An arginine on a loop was the most distinctive residue of this site, set beside a helical surface of leucines, basic residues and small polar side chains. The target was the UPF0102 protein NIES2104_25560 from Cyanophyceae, and the binder was a nanobody. Every gain, loss and unchanged result described here, like every structure, was computed rather than measured.

Target sequence: MDLPNSTSDLGTLGETFVAEWLQSQGAIVLAHQWNCRSGELDLVVKTADEIIAFVEVKTRSRGNWDSDGALSITLTKQRKILTAAQLFLLKHPEFENLPCRFDVALVRYTKKRGNPPTPATSPHLTKNQFSLQDYICNAFD

Starting nanobody: QVQLQESGGGLVQAGGSLRLSCAASGSIPSKYIMTWYRQAPGKQREWVATMPLLGSPYYASSVEGRFTLSRDNAKNTVYLQMNSLKPEDTAVYYCNLDDRRGDYWGQGTQVTVSS

The two are predicted to dock like this:
């Protein structure tokens, strides 16, 4: 029995979609999937207003959109994001005097009904099938 | 270069307590993150607790309420106080220090909790 596409594949594509949207708003992407022992940062950007934003991206398909818990970030996850951000800034002193914030991007992926199936790989999961449902500035601290 | 040495492991009966130490020596940075991990035989290494740069320590759900991190900056040492120990806590415990230059690991200390 074949399993459906993994959520991590969809999650990475959602992060790419958000990164492109932020760039269209004038941001510079500083990191994507930045890892340390204490956690992971989905996106790190410098906004046009010279703010460092640490962006957590949550992507869901139509099949998952009814889950109320999918929109919240647990306290432990928030602590890991905060710790990873602290380390990111420690390793990048050129940003130490810039204000920073923690944002959440909510992304919806919609399979298009009636389109013929493509035999192609994940490049066909592009921005046409993703939409930004919400972008929450300063979602936690 | 930073060197880490864990100590304080040993054999203890279930319900008992141990205090692990992670002492740093060498070129010790003023800012660092300290994290405890553990690994039981045949299992993957598991996160236990983190002492961040800023804010309060935080813990894996399996140990929250029983384990407490503290820091003694004068001794360059982070402590893991382990209370109400269970056989499931049996593992080699490792500390990790992460700073501007990279991350560093200790050699580990064995904790064995008997029933």
């Amino acid at each position: 029995m074949d399993l459906p596409n993994s959520t991590s594949d969809l999650g990475t594509l959602g992060e790419t979609f958000v990164a492109e949207w932020l760039q269209s708003q004038g941001a510079i992407v500083l990191a994507h999937q930045w890892n340390c022992r204490s956690g992971e940062l989905d996106l790190v950007v410098k906004t046009a207003d010279e703010i460092i934003a640490f962006v957590e991206v949550k992507t869901r398909s139509r099949g998952n959109w009814d889950s109320d818990g999918a929109l919240s970030i647990t306290l432990t996850k928030q602590r890991k994001i905060l710790t990873a951000a602290q380390l990111f800034l420690l390793k990048h002193p050129e940003f130490e005097n810039l204000p920073c914030r923690f944002d959440v991007a909510l992304v919806r992926y919609t399979k298009k009904r009636g389109n013929p199936p493509t035999p192609a790989t994940s490049p066909h999961l592009t921005k046409n099938q993703f939409s930004l449902q919400d972008y929450i500035c300063n979602a936690f601290d | 270069q930073v060197q880490l040495q864990e100590s304080g492991g040993g054999l203890v009966q279930a319900g008992g307590s141990l205090r692990l130490s992670c002492a740093a020596s060498g070129s010790i940075p003023s800012k660092y993150i300290m994290t405890w991990y553990r690994q039981a035989p045949g299992k993957q290494r598991e996160w236990v607790a983190t002492m961040p740069l800023l804010g309060s320590p935080y813990y894996a759900s399996s140990v929250e309420g029983r384990f407490t991190l503290s820091r003694d900056n004068a001794k360059n040492t982070v402590y893991l106080q382990m209370n109400s120990l269970k056989p499931e806590d049996t593992a080699v415990y490792y500390c990790n220090l992460d700073d501007r230059r990279g991350d560093y690991w200790g050699q580990g200390t064995q904790v064995t909790v008997s029933s």

Residues were numbered sequentially along each chain, not by an antibody scheme. In the starting model, the target's loop arginine, Arg37, met three binder residues: Asp103 formed a salt bridge with it, Trp105 lay against it, and Tyr37 hydrogen-bonded to its backbone. The three CDR loops and framework Trp47 covered the target's helical surface from Thr76 to Lys91. Each mutant was built from the best design so far, the current lead, and compared with it.

The first mutant combined R100G and D103Q in CDR3 and was expected to hurt badly. Binder Arg100 had rested on target Pro93, and binder Asp103 had paired with target Arg37. Glycine removes a side chain and loosens a loop, while glutamine lacks aspartate's charge. Either could have mattered, but the mutant had no reliable pose to inspect. The starting design remained the lead.

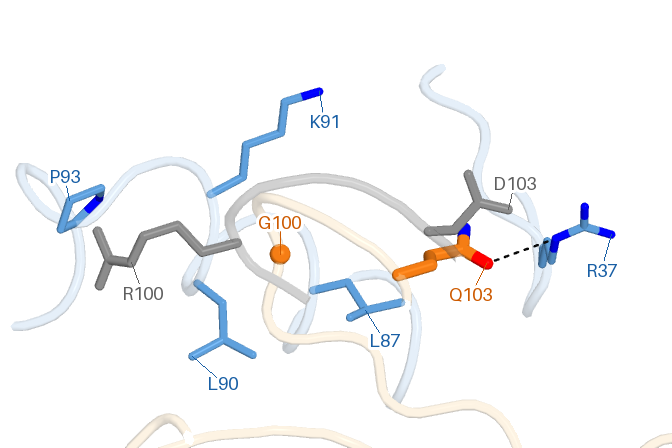
R100G and D103Q near target Arg37, Lys91 and Pro93, with old side chains in gray, new ones in orange and target residues in blue. Only one of the repeated predictions is pictured each time, with dashes for its possible hydrogen bonds; the text goes by what most predictions agree on, which may be fewer bonds.

Y58F in CDR2, together with D99S in CDR3, was expected to help. Binder Phe58 kept the ring's contacts with target Arg79 and Lys80, whose long aliphatic stems suit an aromatic partner, but gave up the hydroxyl's hydrogen bond to target Thr83. Binder position 99 bonded to target Lys91 through its backbone, so serine could do what aspartate had done. These contacts did not explain the gain or show which mutation supplied it. Both were carried forward.

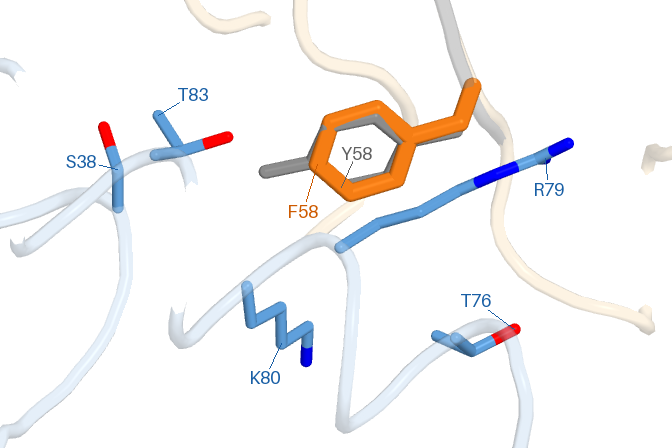
Y58F beside target Arg79, Lys80 and Thr83.

Pairing K31W in CDR1 with R100P was expected to hurt a great deal. Binder Trp31 touched target Leu90 as the lysine had, while Pro100 lay on target Leu87 and Leu90 instead of Pro93. Elsewhere, binder Leu53 gained contact with target Leu90 and binder Asp98 with target Arg37, but binder Ile33 lost target Leu87. That loss, or proline's constraint on the loop, may have outweighed the new packing. The pair was dropped.

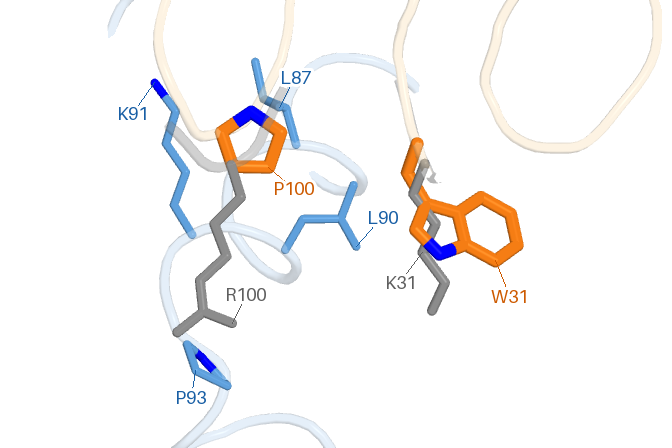
K31W and R100P with target Leu87, Leu90 and Pro93.

I33H, a single CDR1 mutation, was expected to hurt severely. In the current lead, binder Ile33 sat against target Thr83 and Leu87; with histidine, the nanobody could not be placed with confidence. A flat, polar ring probably fitted poorly where a branched hydrocarbon had been, and isoleucine stayed.

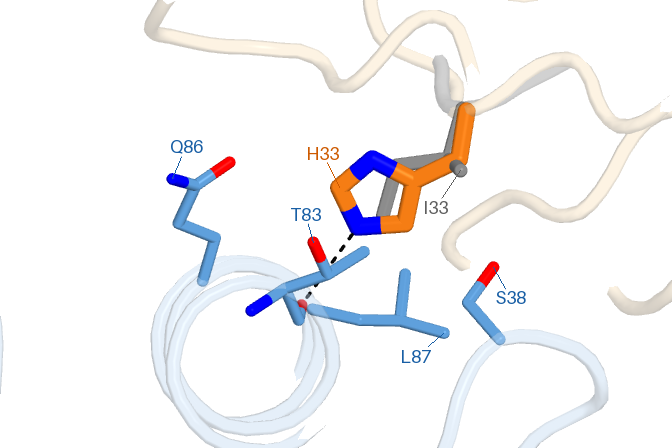
I33H among target Ser38, Thr83, Gln86 and Leu87.

The next mutant joined P52S to the reversion F58Y and was expected to hurt greatly. Binder Pro52 had only grazed target Thr83 and Gln86, while Phe58 had lain on target Arg79 and Lys80. No trustworthy pose emerged, and the lead was unchanged. Because the starting design had accommodated Tyr58, suspicion fell on losing a proline that may have shaped CDR2, although P52S was never tested alone.

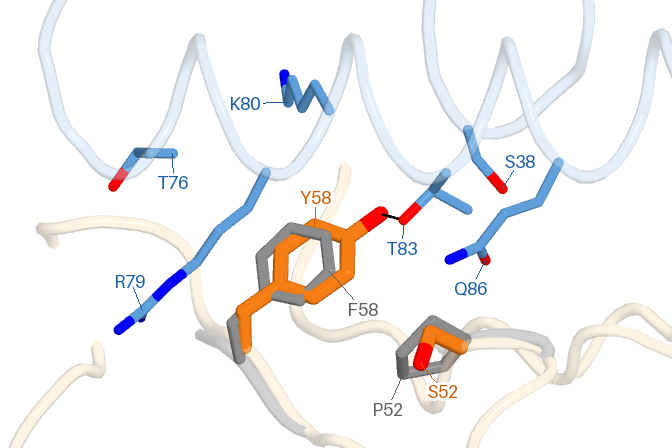
P52S and F58Y with target Arg79, Lys80, Thr83 and Gln86.

Little difference was expected from S99G with D103N. Binder Gly99 preserved the backbone hydrogen bond to target Lys91, which required no side chain. Binder Asn103 merely brushed target Arg37, where aspartate had both packed and formed a salt bridge. That bridge therefore seemed dispensable here, unless the glycine compensated for it. The current lead was retained.

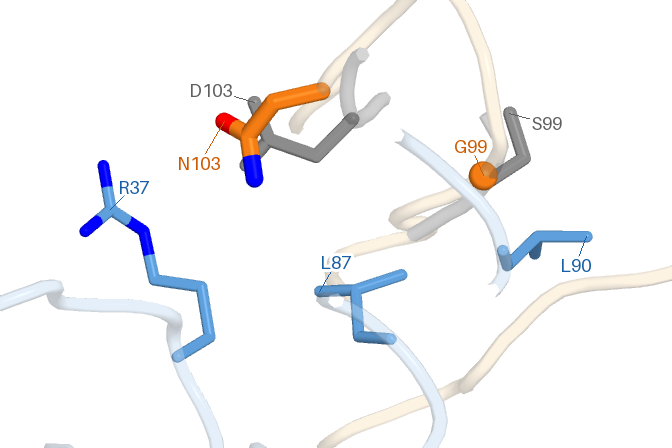
S99G and D103N near target Arg37, Leu87 and Leu90.

Together, F58D and D98V were expected to hurt heavily. The first replaced the ring on target Arg79 and Lys80 with a short acid. The second removed an aspartate that had touched target Leu87 and formed a salt bridge with target Lys91. An acid beside two basic residues might look attractive, but aspartate offers little packing surface. Without a dependable pose the two effects could not be separated, and neither mutation was kept.

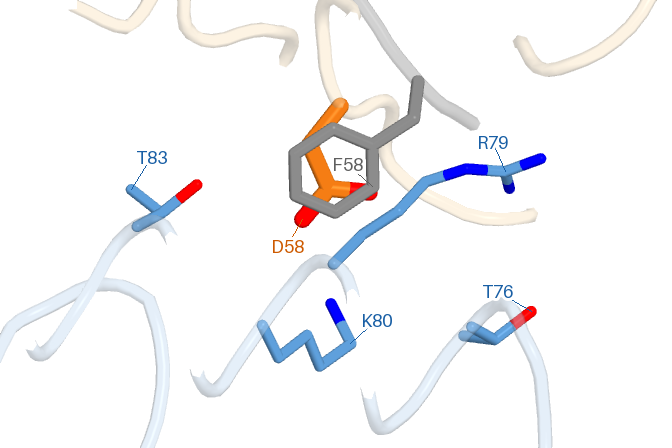
F58D beside target Thr76, Arg79, Lys80 and Thr83.

D98E and R100K, both in CDR3, were expected to help. Binder Glu98 kept contact with target Leu87 but exchanged the salt bridge to target Lys91 for a hold on the target's loop region. There it packed against Cys36 and Arg37 and hydrogen-bonded to the backbones of Arg37 and Ser38 and to the Ser38 side chain. Its extra methylene plausibly supplied the reach. Binder Lys100 settled on target Leu90 and Lys91, where arginine had touched Pro93. Binder Ile33 also gained target Ser38, while binder Asp103 stopped packing against target Arg37. The two mutations entered the lead together, their separate shares unknown.

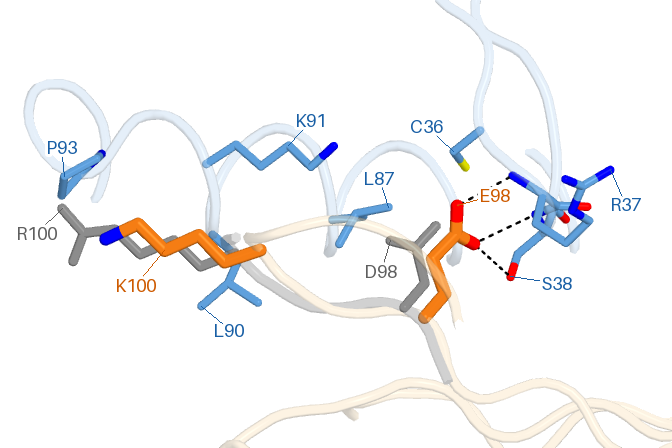
D98E and R100K with target Cys36, Arg37, Ser38, Leu90 and Lys91.

On its own, E98M was expected to hurt sharply. Binder Met98 still touched target Arg37, Ser38 and Leu87, but the hydrogen bonds to the loop and the contact with target Cys36 disappeared. Binder Ile33 lost target Ser38, although Asp103 again packed against target Arg37. Methionine has a similar reach without a carboxylate, so the comparison suggested that polar bonding mattered here beyond simply filling space. Glutamate stayed.

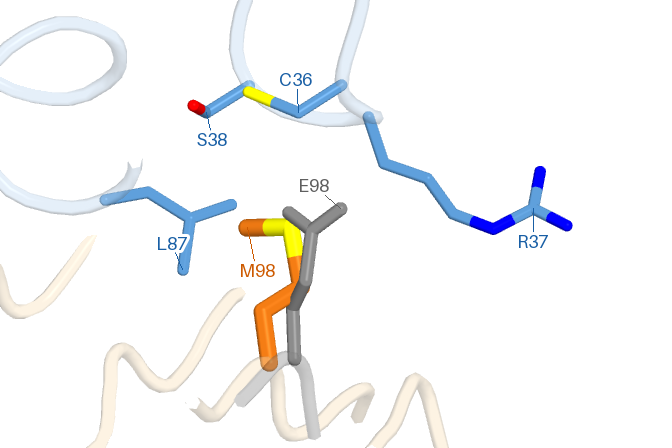
E98M facing target Cys36, Arg37, Ser38 and Leu87.

A mutant carrying I33L and the CDR2 mutation S56T was expected to hurt substantially. Binder Leu33 kept target Thr83 and Leu87 but no longer touched target Ser38. Binder Thr56 retained serine's backbone hydrogen bond to target Arg79 and added one from its side chain. The altered branching at position 33 was a plausible cause, though unproven in a double mutant. The extra hydrogen bond did not rescue the pair, which was discarded.

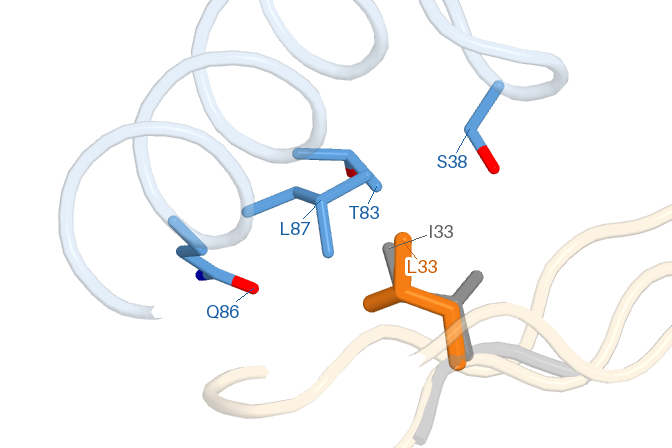
I33L with target Ser38, Thr83 and Leu87.

S56Q was expected to neither help nor hurt appreciably. The backbone hydrogen bond from binder Ser56 to target Arg79 went away, and glutamine found no consistent partner on the target. That bond apparently contributed little, and the lead kept its serine.

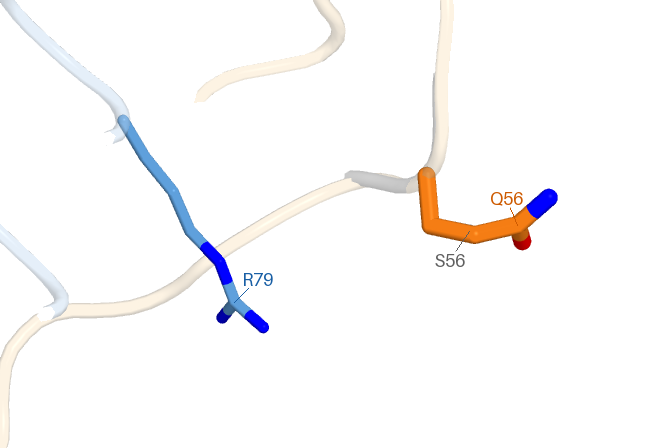
S56Q near target Arg79.

The mutation I33E was expected to hurt badly. It put a charge where isoleucine had nestled among target Ser38, Thr83 and Leu87, and no convincing pose remained. Burying a carboxylate without good partners is costly. Taken with the histidine and leucine mutants, this suggested that the spot favored both the nonpolar character and the shape of isoleucine, which was retained.

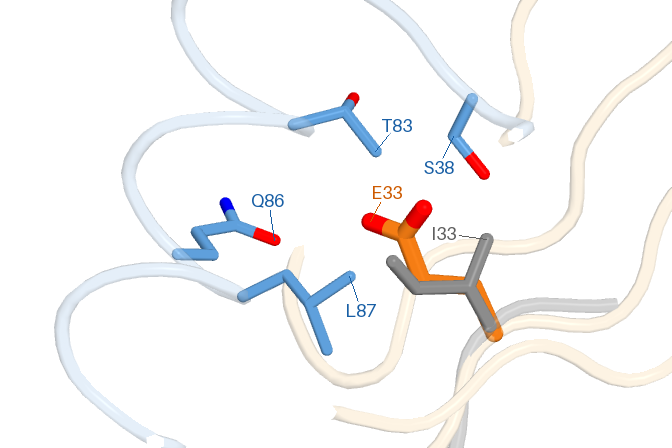
I33E, laid onto the earlier design's pose, with target Ser38, Thr83 and Leu87.

In CDR2, T50D was expected to hurt severely. Binder Thr50 had made only glancing contact with target Thr83, yet the aspartate mutant could not be positioned reliably and was set aside. So light a contact did not explain the loss. Perhaps the position was too enclosed to keep a charged group hydrated.

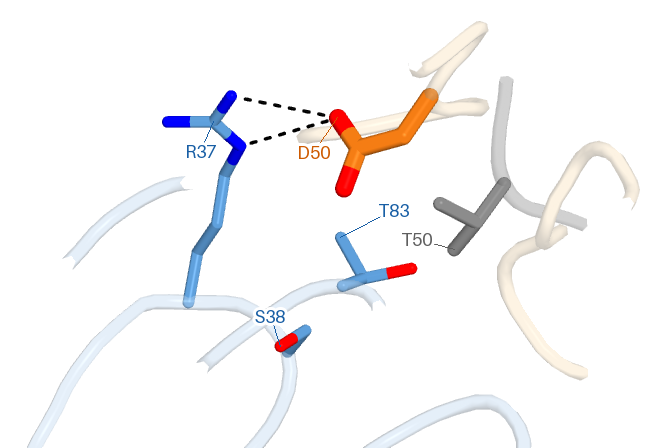
T50D near target Arg37, Ser38 and Thr83.

Combining E98S with K100F was expected to hurt greatly. Serine was probably too short to reproduce the hydrogen bonds from binder Glu98 to target Arg37 and Ser38, while phenylalanine put a rigid ring where lysine had lain along target Leu90 and Lys91. The result agreed with E98M, but the pose was uncertain and the ring may have shared the blame. The current lead stood.

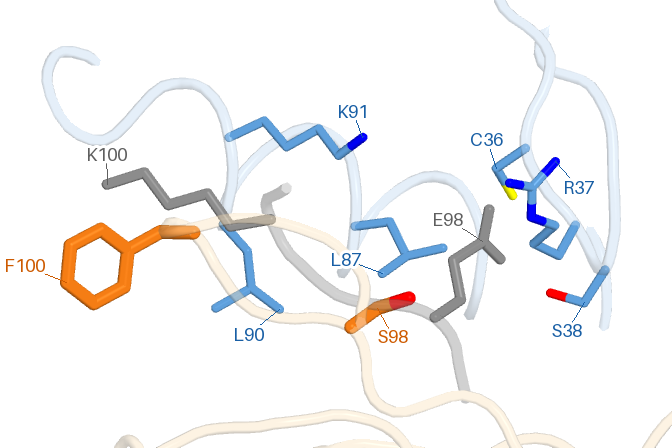
E98S and K100F with target Arg37, Ser38, Leu90 and Lys91.

L53I, in CDR2, was expected to help. Binder Ile53 packed against target Gln86 and hydrogen-bonded to it through the backbone, just as leucine had, so the contacts offered no explanation. Branching closer to the backbone may have steadied the loop or improved the fit. The mutation was kept.

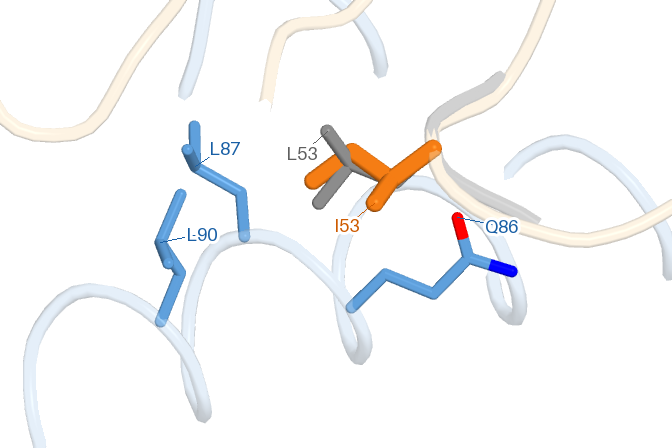
L53I beside target Gln86, Leu87 and Leu90.

That mutant was the best design overall. It carried L53I, Y58F, D98E, D99S and R100K, which together were expected to help greatly relative to the start, and its interface was predicted with confidence.

Final nanobody: QVQLQESGGGLVQAGGSLRLSCAASGSIPSKYIMTWYRQAPGKQREWVATMPILGSPFYASSVEGRFTLSRDNAKNTVYLQMNSLKPEDTAVYYCNLESKRGDYWGQGTQVTVSS

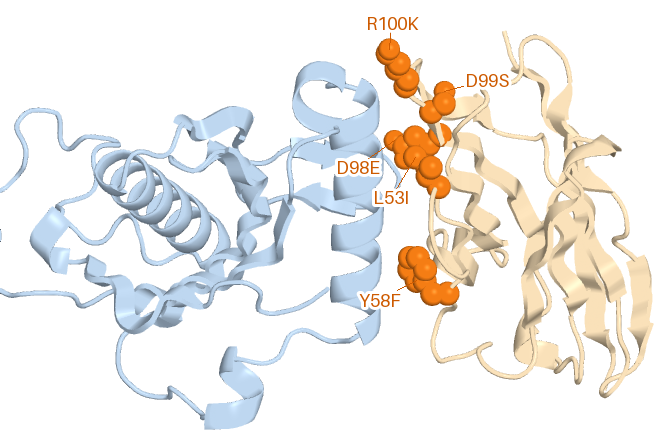
The whole final complex, with the target in pale blue, the binder in pale orange and side chains that differ from the start as orange spheres.

The predictions favored a binder that met the target's loop with polar groups and its helical surface with close packing. At the loop, they favored glutamate at binder position 98, hydrogen-bonded to target Arg37 and Ser38, with binder Tyr37 and Trp105 alongside. On the helical surface, they favored binder Ile33 against target Thr83 and Leu87, binder Ile53 against target Gln86, and designs with binder Phe58 on target Arg79 and Lys80 and binder Lys100 on target Leu90 and Lys91. Binder positions 56, 99 and 103 appeared more forgiving. The changes to avoid in the binder were an acid at 33 or 50, histidine at 33, and loss of the carboxylate at 98. On the weaker evidence of double mutants, the predictions also disfavored tryptophan at 31, leucine at 33, serine at 52, aspartate at 58, and glycine, proline or phenylalanine at 100.